Student: The target is a UPF0033 domain-containing protein from Hyphomicrobiales: MPVDADPGKPGSEQPDSDQPDSDLPRLLDLKGLKCPLPALHTRRALERATPGQRFEVVCTDPMAVIDIPHLVRQLGDIVESSERRAVELVFRIRKA

The starting minibinder is: QSIREAFAKAKTIEELIKAFRRLLKQVKKNKEALLEIYLVFKEAMIKLIAENGEEEEYSSAVSGSAAEYFFDILYDAIKDILQ

In silico complex, binder last:
Amino acid sequence: MPVDADPGKPGSEQPDSDQPDSDLPRLLDLKGLKCPLPALHTRRALERATPGQRFEVVCTDPMAVIDIPHLVRQLGDIVESSERRAVELVFRIRKA
Amino acid sequence: QSIREAFAKAKTIEELIKAFRRLLKQVKKNKEALLEIYLVFKEAMIKLIAENGEEEEYSSAVSGSAAEYFFDILYDAIKDILQ
């Protein structure tokens, strides 16, 4: 049977994106936590993670703009992106 | 290094919060001093909570205290630096 796309099912999801969530970031929902708790929880997650594990860290504490990048870089891990959505701060990070 | 000395004397969450609040009142509008005080406080509190397992005590202490109010003031005072 010819595949006009990947071996998967283009009609439901991208076929090569039907793979399990091996590359999906893990959500760290830290909304409502006041500093320095978002940094503490992010540290705990990174210390238990395997290399390459990605996280999406969501915070509402304004100090997270300082806290999360500072913490992640202190550990030698990677900040891949950050953004602000109204009252939320979102950091995409990866265990090195 | 009087900032680090003030935080080093604090052995409990309440003592750290009290020291933080006092220092914030002393350094009004000095944005560099505010940031330094915050970063030293963050390091000290993370260490205290992580070593003693007192996260719930910290959450309780900052939820109904002036420390939470002073965190909001801190962010507002240094947001020019954050841009």
């Amino acid at each position: 049977m010819p595949v006009d796309a990947d071996p998967g099912k283009p009609g439901s999801e991208q076929p090569d994106s039907d793979q399990p969530d091996s590359d999906l970031p893990r959500l760290l929902d830290l909304k409502g936590l006041k500093c320095p708790l978002p940094a503490l929880h992010t540290r705990r997650a990174l210390e238990r993670a395997t290399p390459g594990q990605r996280f999406e860290v969501v915070c509402t504490d304004p100090m997270a703009v300082i806290d999360i990048p500072h913490l992640v870089r202190q550990l030698g891990d990677i900040v891949e992106s950050s953004e602000r959505r109204a009252v939320e701060l979102v950091f995409r990070i990866r265990k090195a | 290094q009087s900032i680090r000395e003030a935080f080093a004397k604090a052995k409990t969450i309440e003592e750290l919060i009290k020291a933080f609040r006092r220092l914030l009142k002393q350094v009004k509008k000095n944005k560099e001093a505010l940031l330094e005080i915050y970063l030293v406080f963050k390091e000290a509190m993370i260490k205290l909570i992580a070593e003693n397992g007192e996260e719930e005590e910290y959450s309780s202490a900052v939820s109904g205290s002036a420390a939470e109010y002073f965190f909001d003031i801190l962010y507002d005072a240094i947001k020019d630096i954050l841009q």

Tutor: Every structure and binding outcome here is computed, not measured.

Student: Does changing the binder's isoleucine 37 to tyrosine, lysine 42 to methionine, alanine 50 to glutamate and isoleucine 78 to leucine strengthen binding?

Tutor: Yes, predicted binding strengthens, making this the parent sequence. Glu50 reaches target Leu40 and forms a salt bridge with Arg43. Met42 rests against target His70, where lysine hydrogen-bonded. Leu78 moves from target Met63 to Ile66, while Tyr37 makes no lasting contact. No single change can take the credit.

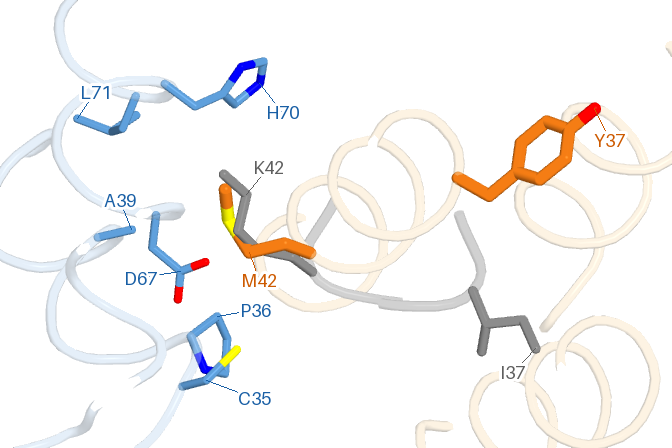
Lysine 42 to methionine and isoleucine 37 to tyrosine (old gray, new orange), with target Pro36, Asp67 and His70 in blue. In every panel, a dashed line is a polar contact in that particular model; only those that persist from model to model count as bonds in the text.

Student: Will leucine 39 to serine, methionine 42 to histidine, glutamate 50 to glutamine and tyrosine 75 to phenylalanine tighten binding?

Tutor: No, predicted binding is far weaker, with no reliable placement. Glutamine cannot keep the salt bridge to target Arg43, and serine offers His70 less nonpolar surface; either may contribute.

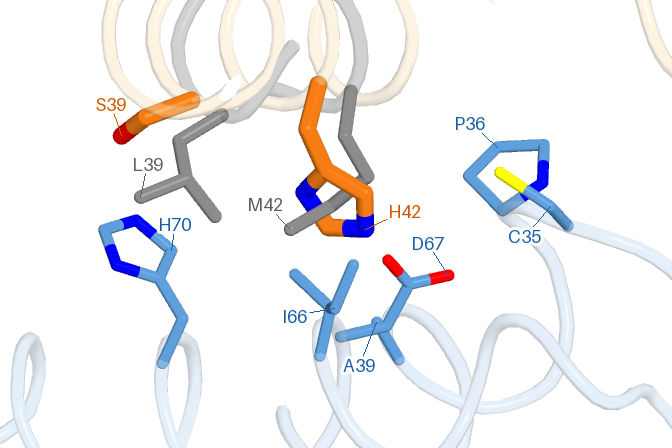
Methionine 42 to histidine and leucine 39 to serine, overlaid on the parent pose near target Asp67 and His70.

Student: True or false: tyrosine 38 to leucine with isoleucine 46 to tryptophan weakens binding.

Tutor: True, by a wide predicted margin. Tyr38 touched target Cys35, Met63 and Ile66 and hydrogen-bonded to Asp67; leucine only grazes that patch. Trp46 gains contacts, including target Pro36's backbone, but the binder shifts.

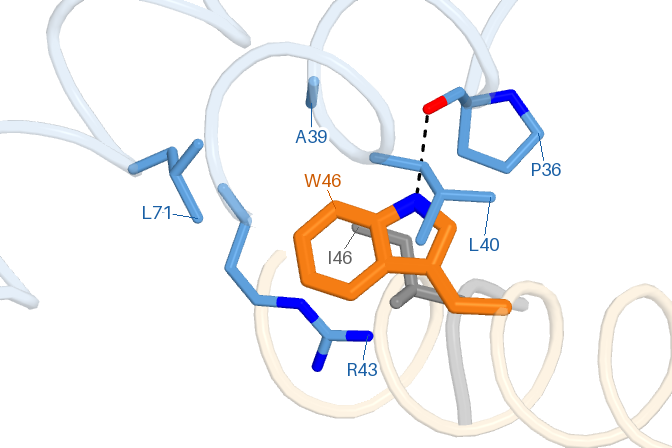
Isoleucine 46 to tryptophan, beside target Pro36, Leu40 and Arg43.

Student: How do alanine 19 to valine and tyrosine 38 to alanine look?

Tutor: Poor; predicted binding deteriorates. Position 19 is outside the interface, so the likelier cause is losing tyrosine's ring and its hydrogen bond to target Asp67.

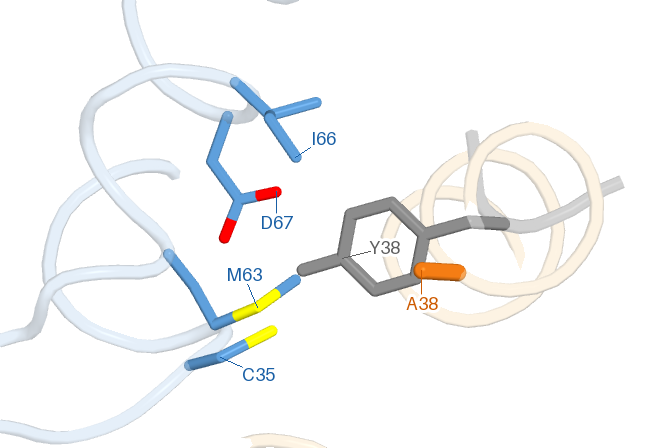
Tyrosine 38 to alanine, facing target Met63, Ile66 and Asp67.

Student: Do tyrosine 38 to leucine, methionine 42 to tryptophan, methionine 45 to aspartate and isoleucine 49 to methionine strengthen binding?

Tutor: No, predicted binding collapses, leaving the arrangement uncertain. Tyr38 is gone again, and aspartate puts charge where methionine covered nonpolar target Pro36, probably a poor match.

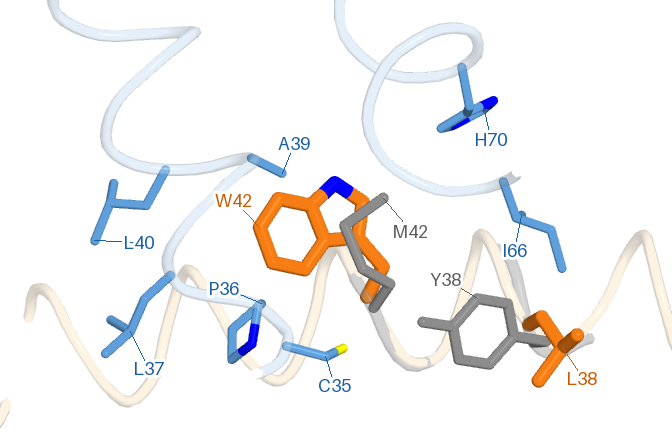
Methionine 42 to tryptophan and tyrosine 38 to leucine, overlaid on the parent pose near target Pro36 and Ile66.

Student: Will tyrosine 38 to lysine, phenylalanine 41 to tyrosine, methionine 42 to arginine and glycine 53 to aspartate improve engagement?

Tutor: No, predicted engagement is far weaker, without a dependable complex. Positive charges at 38 and 42 might seem to suit target Asp67, but may cover its nonpolar surroundings poorly.

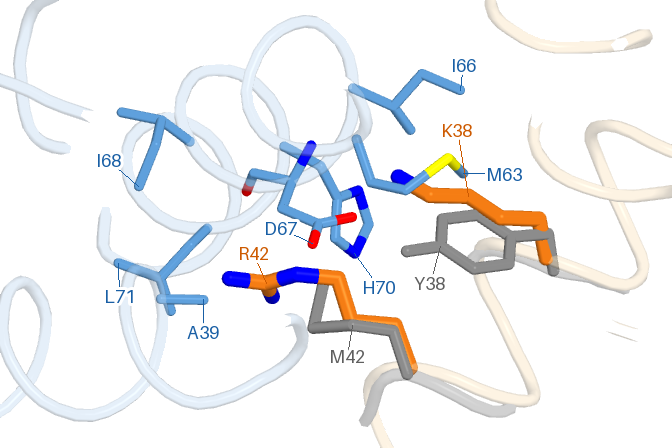
Tyrosine 38 to lysine and methionine 42 to arginine, overlaid on the parent pose near target Asp67 and His70.

Student: True or false: tyrosine 58 to phenylalanine with leucine 78 to proline weakens binding.

Tutor: True, it is predicted to bind less well. Position 58 loses target Pro36, Leu37 and a hydrogen bond to Cys35's backbone; position 78 loses Ile66. Proline may distort its helix, since binder Tyr75 also lets go.

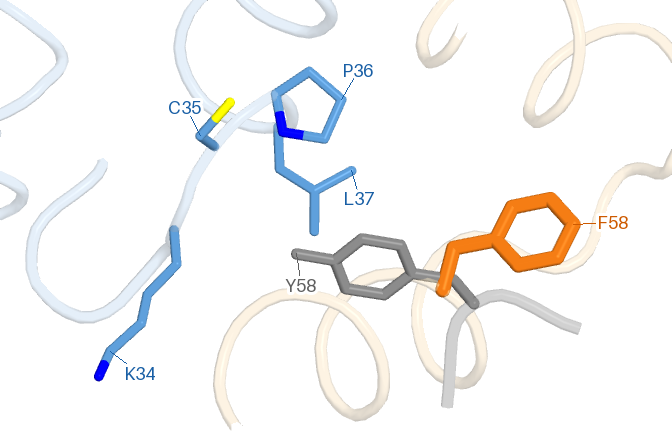
Tyrosine 58 to phenylalanine, near target Cys35, Pro36 and Leu37.

Student: How do leucine 35 to tryptophan, leucine 39 to glutamine, glutamate 50 to tyrosine and leucine 82 to histidine look?

Tutor: Very poor; predicted binding drops sharply. Trp35 and Gln39 both touch target His70, but Tyr50 forfeits the salt bridge to Arg43, and His82 leaves nonpolar Val65 and Ile66. Both losses plausibly matter.

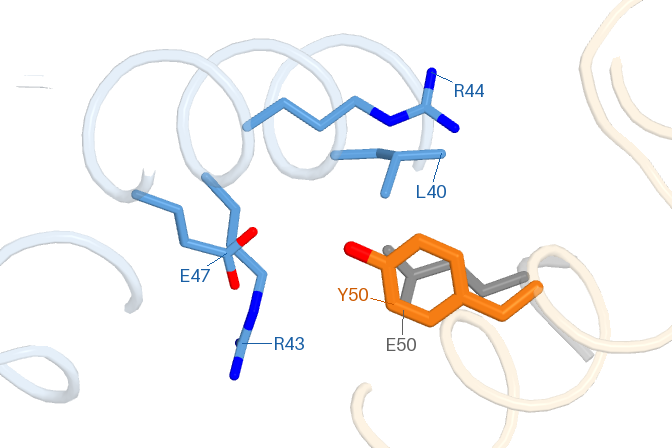
Glutamate 50 to tyrosine, beside target Leu40 and Arg43.

Student: Do alanine 6 to glutamine and leucine 78 to proline strengthen binding?

Tutor: No, predicted binding weakens. Position 6 is off the interface, while Pro78 again loses target Ile66, binder Tyr75 releases target Pro62 and Met63, and the binder shifts. That points toward proline.

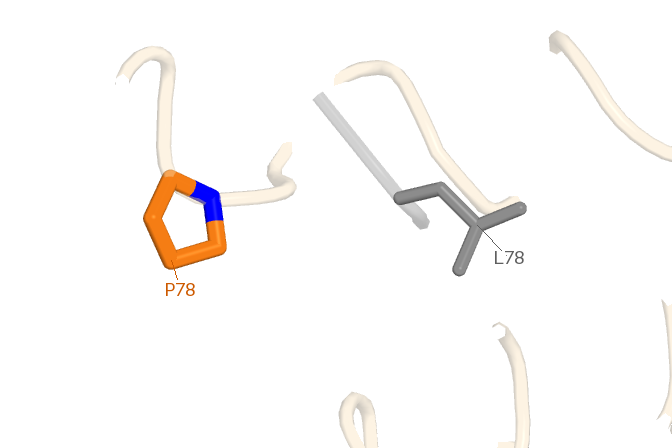
Leucine 78 to proline, with the old binder overlaid on the new pose and no target residue close enough to draw.

Student: Will glutamate 50 to histidine and phenylalanine 71 to leucine tighten binding?

Tutor: No, predicted binding is much weaker. His50 holds neither target Leu40 nor Arg43, and Leu71 only brushes Cys35, where phenylalanine rested. Their shares cannot be separated.

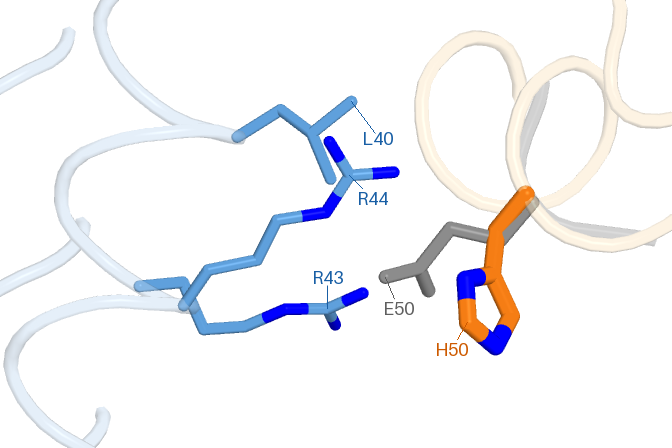
Glutamate 50 to histidine, near target Leu40 and Arg43.

Student: True or false: leucine 35 to asparagine, leucine 39 to glutamine, glutamate 50 to tryptophan and tyrosine 75 to valine weaken binding.

Tutor: True, predicted binding is far worse, with no trustworthy placement. The replaced side chains held target Ile66, His70, Arg43 and Met63, so both nonpolar cover and charge pairing probably suffer.

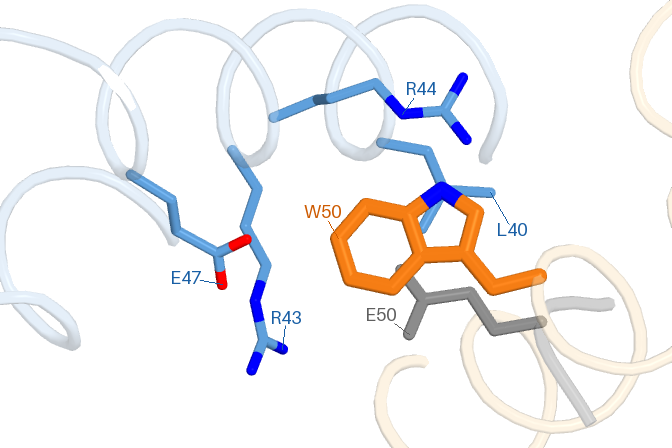
Glutamate 50 to tryptophan, near target Arg43 and Glu47.

Student: How do tyrosine 58 to phenylalanine and aspartate 80 to valine look?

Tutor: Promising: predicted binding improves, and this becomes the parent sequence. Phe58 gives up the backbone hydrogen bond but lies against target Cys35, Pro36 and Leu37, and binder Leu74 gains target Cys35 and Met63. Val80 has no lasting contact, though it could act indirectly. The hydroxyl appears dispensable, further implicating proline earlier.

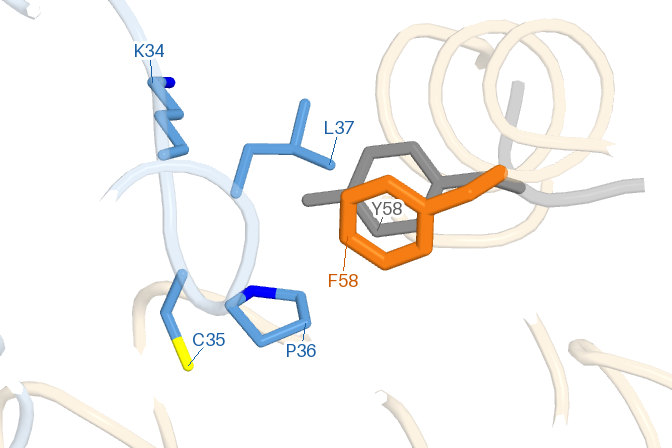
Tyrosine 58 to phenylalanine, beside target Cys35, Pro36 and Leu37.

Student: Do tyrosine 38 to valine, glutamate 55 to phenylalanine, phenylalanine 58 to isoleucine and tyrosine 75 to phenylalanine strengthen binding?

Tutor: No, predicted binding weakens greatly, and the placement is unclear. The new side chains cannot make the old polar links to target Asp67, His41, Arg44 and Asp61, a likely cost.

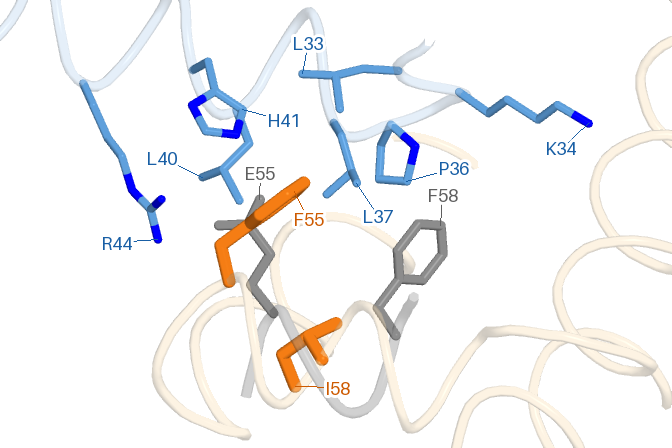
Glutamate 55 to phenylalanine and phenylalanine 58 to isoleucine, overlaid on the parent pose near target Leu37, His41 and Arg44.

Student: Will isoleucine 3 to valine, tyrosine 37 to aspartate, methionine 42 to threonine and leucine 74 to arginine improve engagement?

Tutor: No, predicted engagement falls steeply. Arg74 gains a salt bridge to target Asp61, but binder Tyr75 loses its hydrogen bond there, and short Thr42 no longer reaches target His70. Positions 3 and 37 remain off the interface.

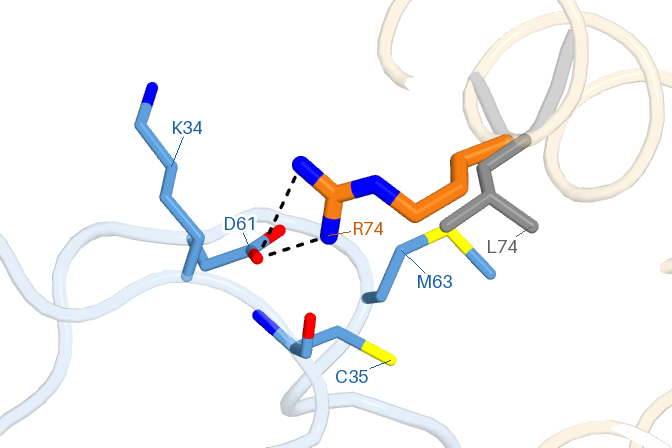
Leucine 74 to arginine, beside target Asp61 and Met63.

Student: True or false: tyrosine 38 to threonine, methionine 42 to tyrosine, isoleucine 49 to methionine and phenylalanine 58 to threonine weaken binding.

Tutor: True, severely in the prediction, which finds no convincing complex. Small threonines probably cannot replace the rings that flanked target Cys35.

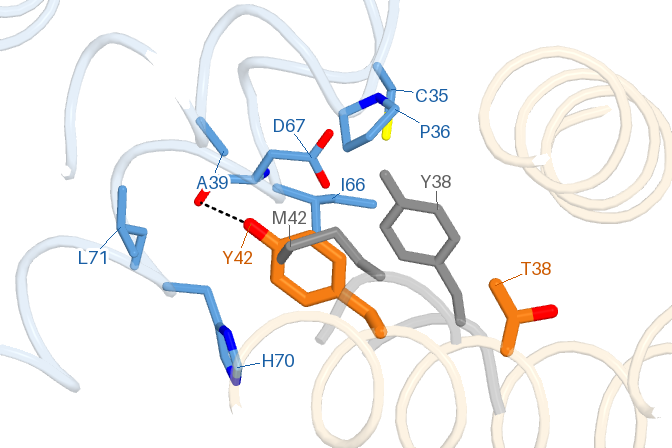
Methionine 42 to tyrosine and tyrosine 38 to threonine, near target Cys35, Asp67 and His70.

Student: How do glutamate 43 to proline, glutamate 55 to tyrosine, phenylalanine 71 to tyrosine and leucine 74 to tyrosine look?

Tutor: Very poor; predicted binding plunges, with no credible placement. Proline may disrupt the helix where Glu43 hydrogen-bonded to target Gln74, and Tyr55 lacks the charge to pair with target Arg44.

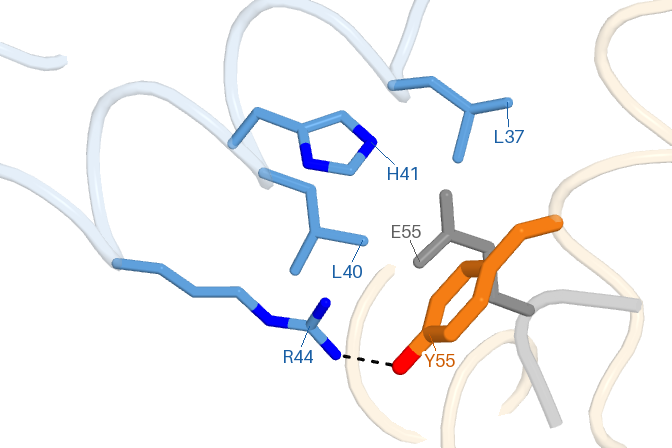
Glutamate 55 to tyrosine, near target His41 and Arg44.

Student: Do leucine 39 to histidine and phenylalanine 71 to arginine strengthen binding?

Tutor: No, predicted binding weakens. His39 keeps target His70, and Arg71 adds hydrogen bonds to the backbone of target Lys34 and Cys35. Binder Tyr38 loses target Cys35, but the contacts don't clearly explain the decline.

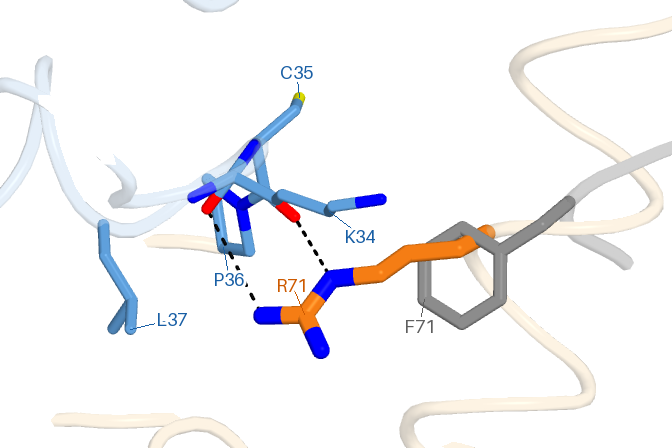
Phenylalanine 71 to arginine, with the old binder overlaid on the new pose near target Lys34 and Cys35.

Student: Which design is best overall?

Tutor: The variant adding Phe58 and Val80 to Tyr37, Met42, Glu50 and Leu78, predicted to bind far better than the start: QSIREAFAKAKTIEELIKAFRRLLKQVKKNKEALLEYYLVFMEAMIKLIEENGEEEEFSSAVSGSAAEYFFDILYDALKVILQ

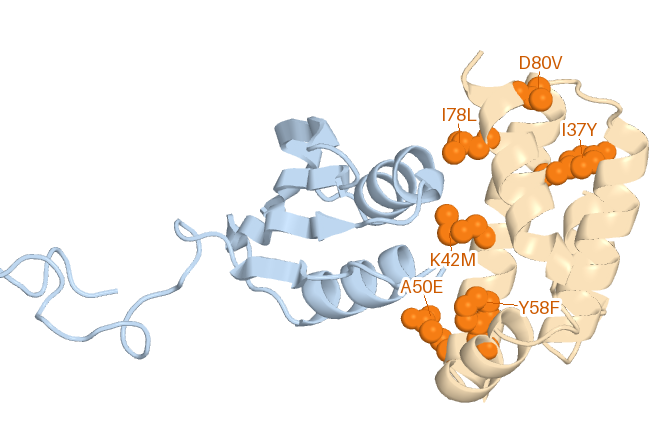
The final complex, target pale blue and binder pale orange, with side chains changed from the start as orange spheres.

Student: What does this target want from a binder?

Tutor: The predictions favor nonpolar cover with well-placed polar partners, though grouped changes leave individual roles inferred. Binder Tyr38 spans target Cys35, Met63 and Ile66 while hydrogen-bonding to Asp67, and Met42 lies beside His70. Binder Met45, Ile46, Ile49 and Phe58 surround target Pro36, while Leu74, Tyr75 and Leu78 cover target Met63. Glutamates at binder positions 50 and 55 pair with target Arg43 and Arg44.

The predictions disfavor replacing Tyr38, removing those negative charges, putting proline in the contacting helices, and trading nonpolar contacts for charged side chains, even when a new polar bond appears.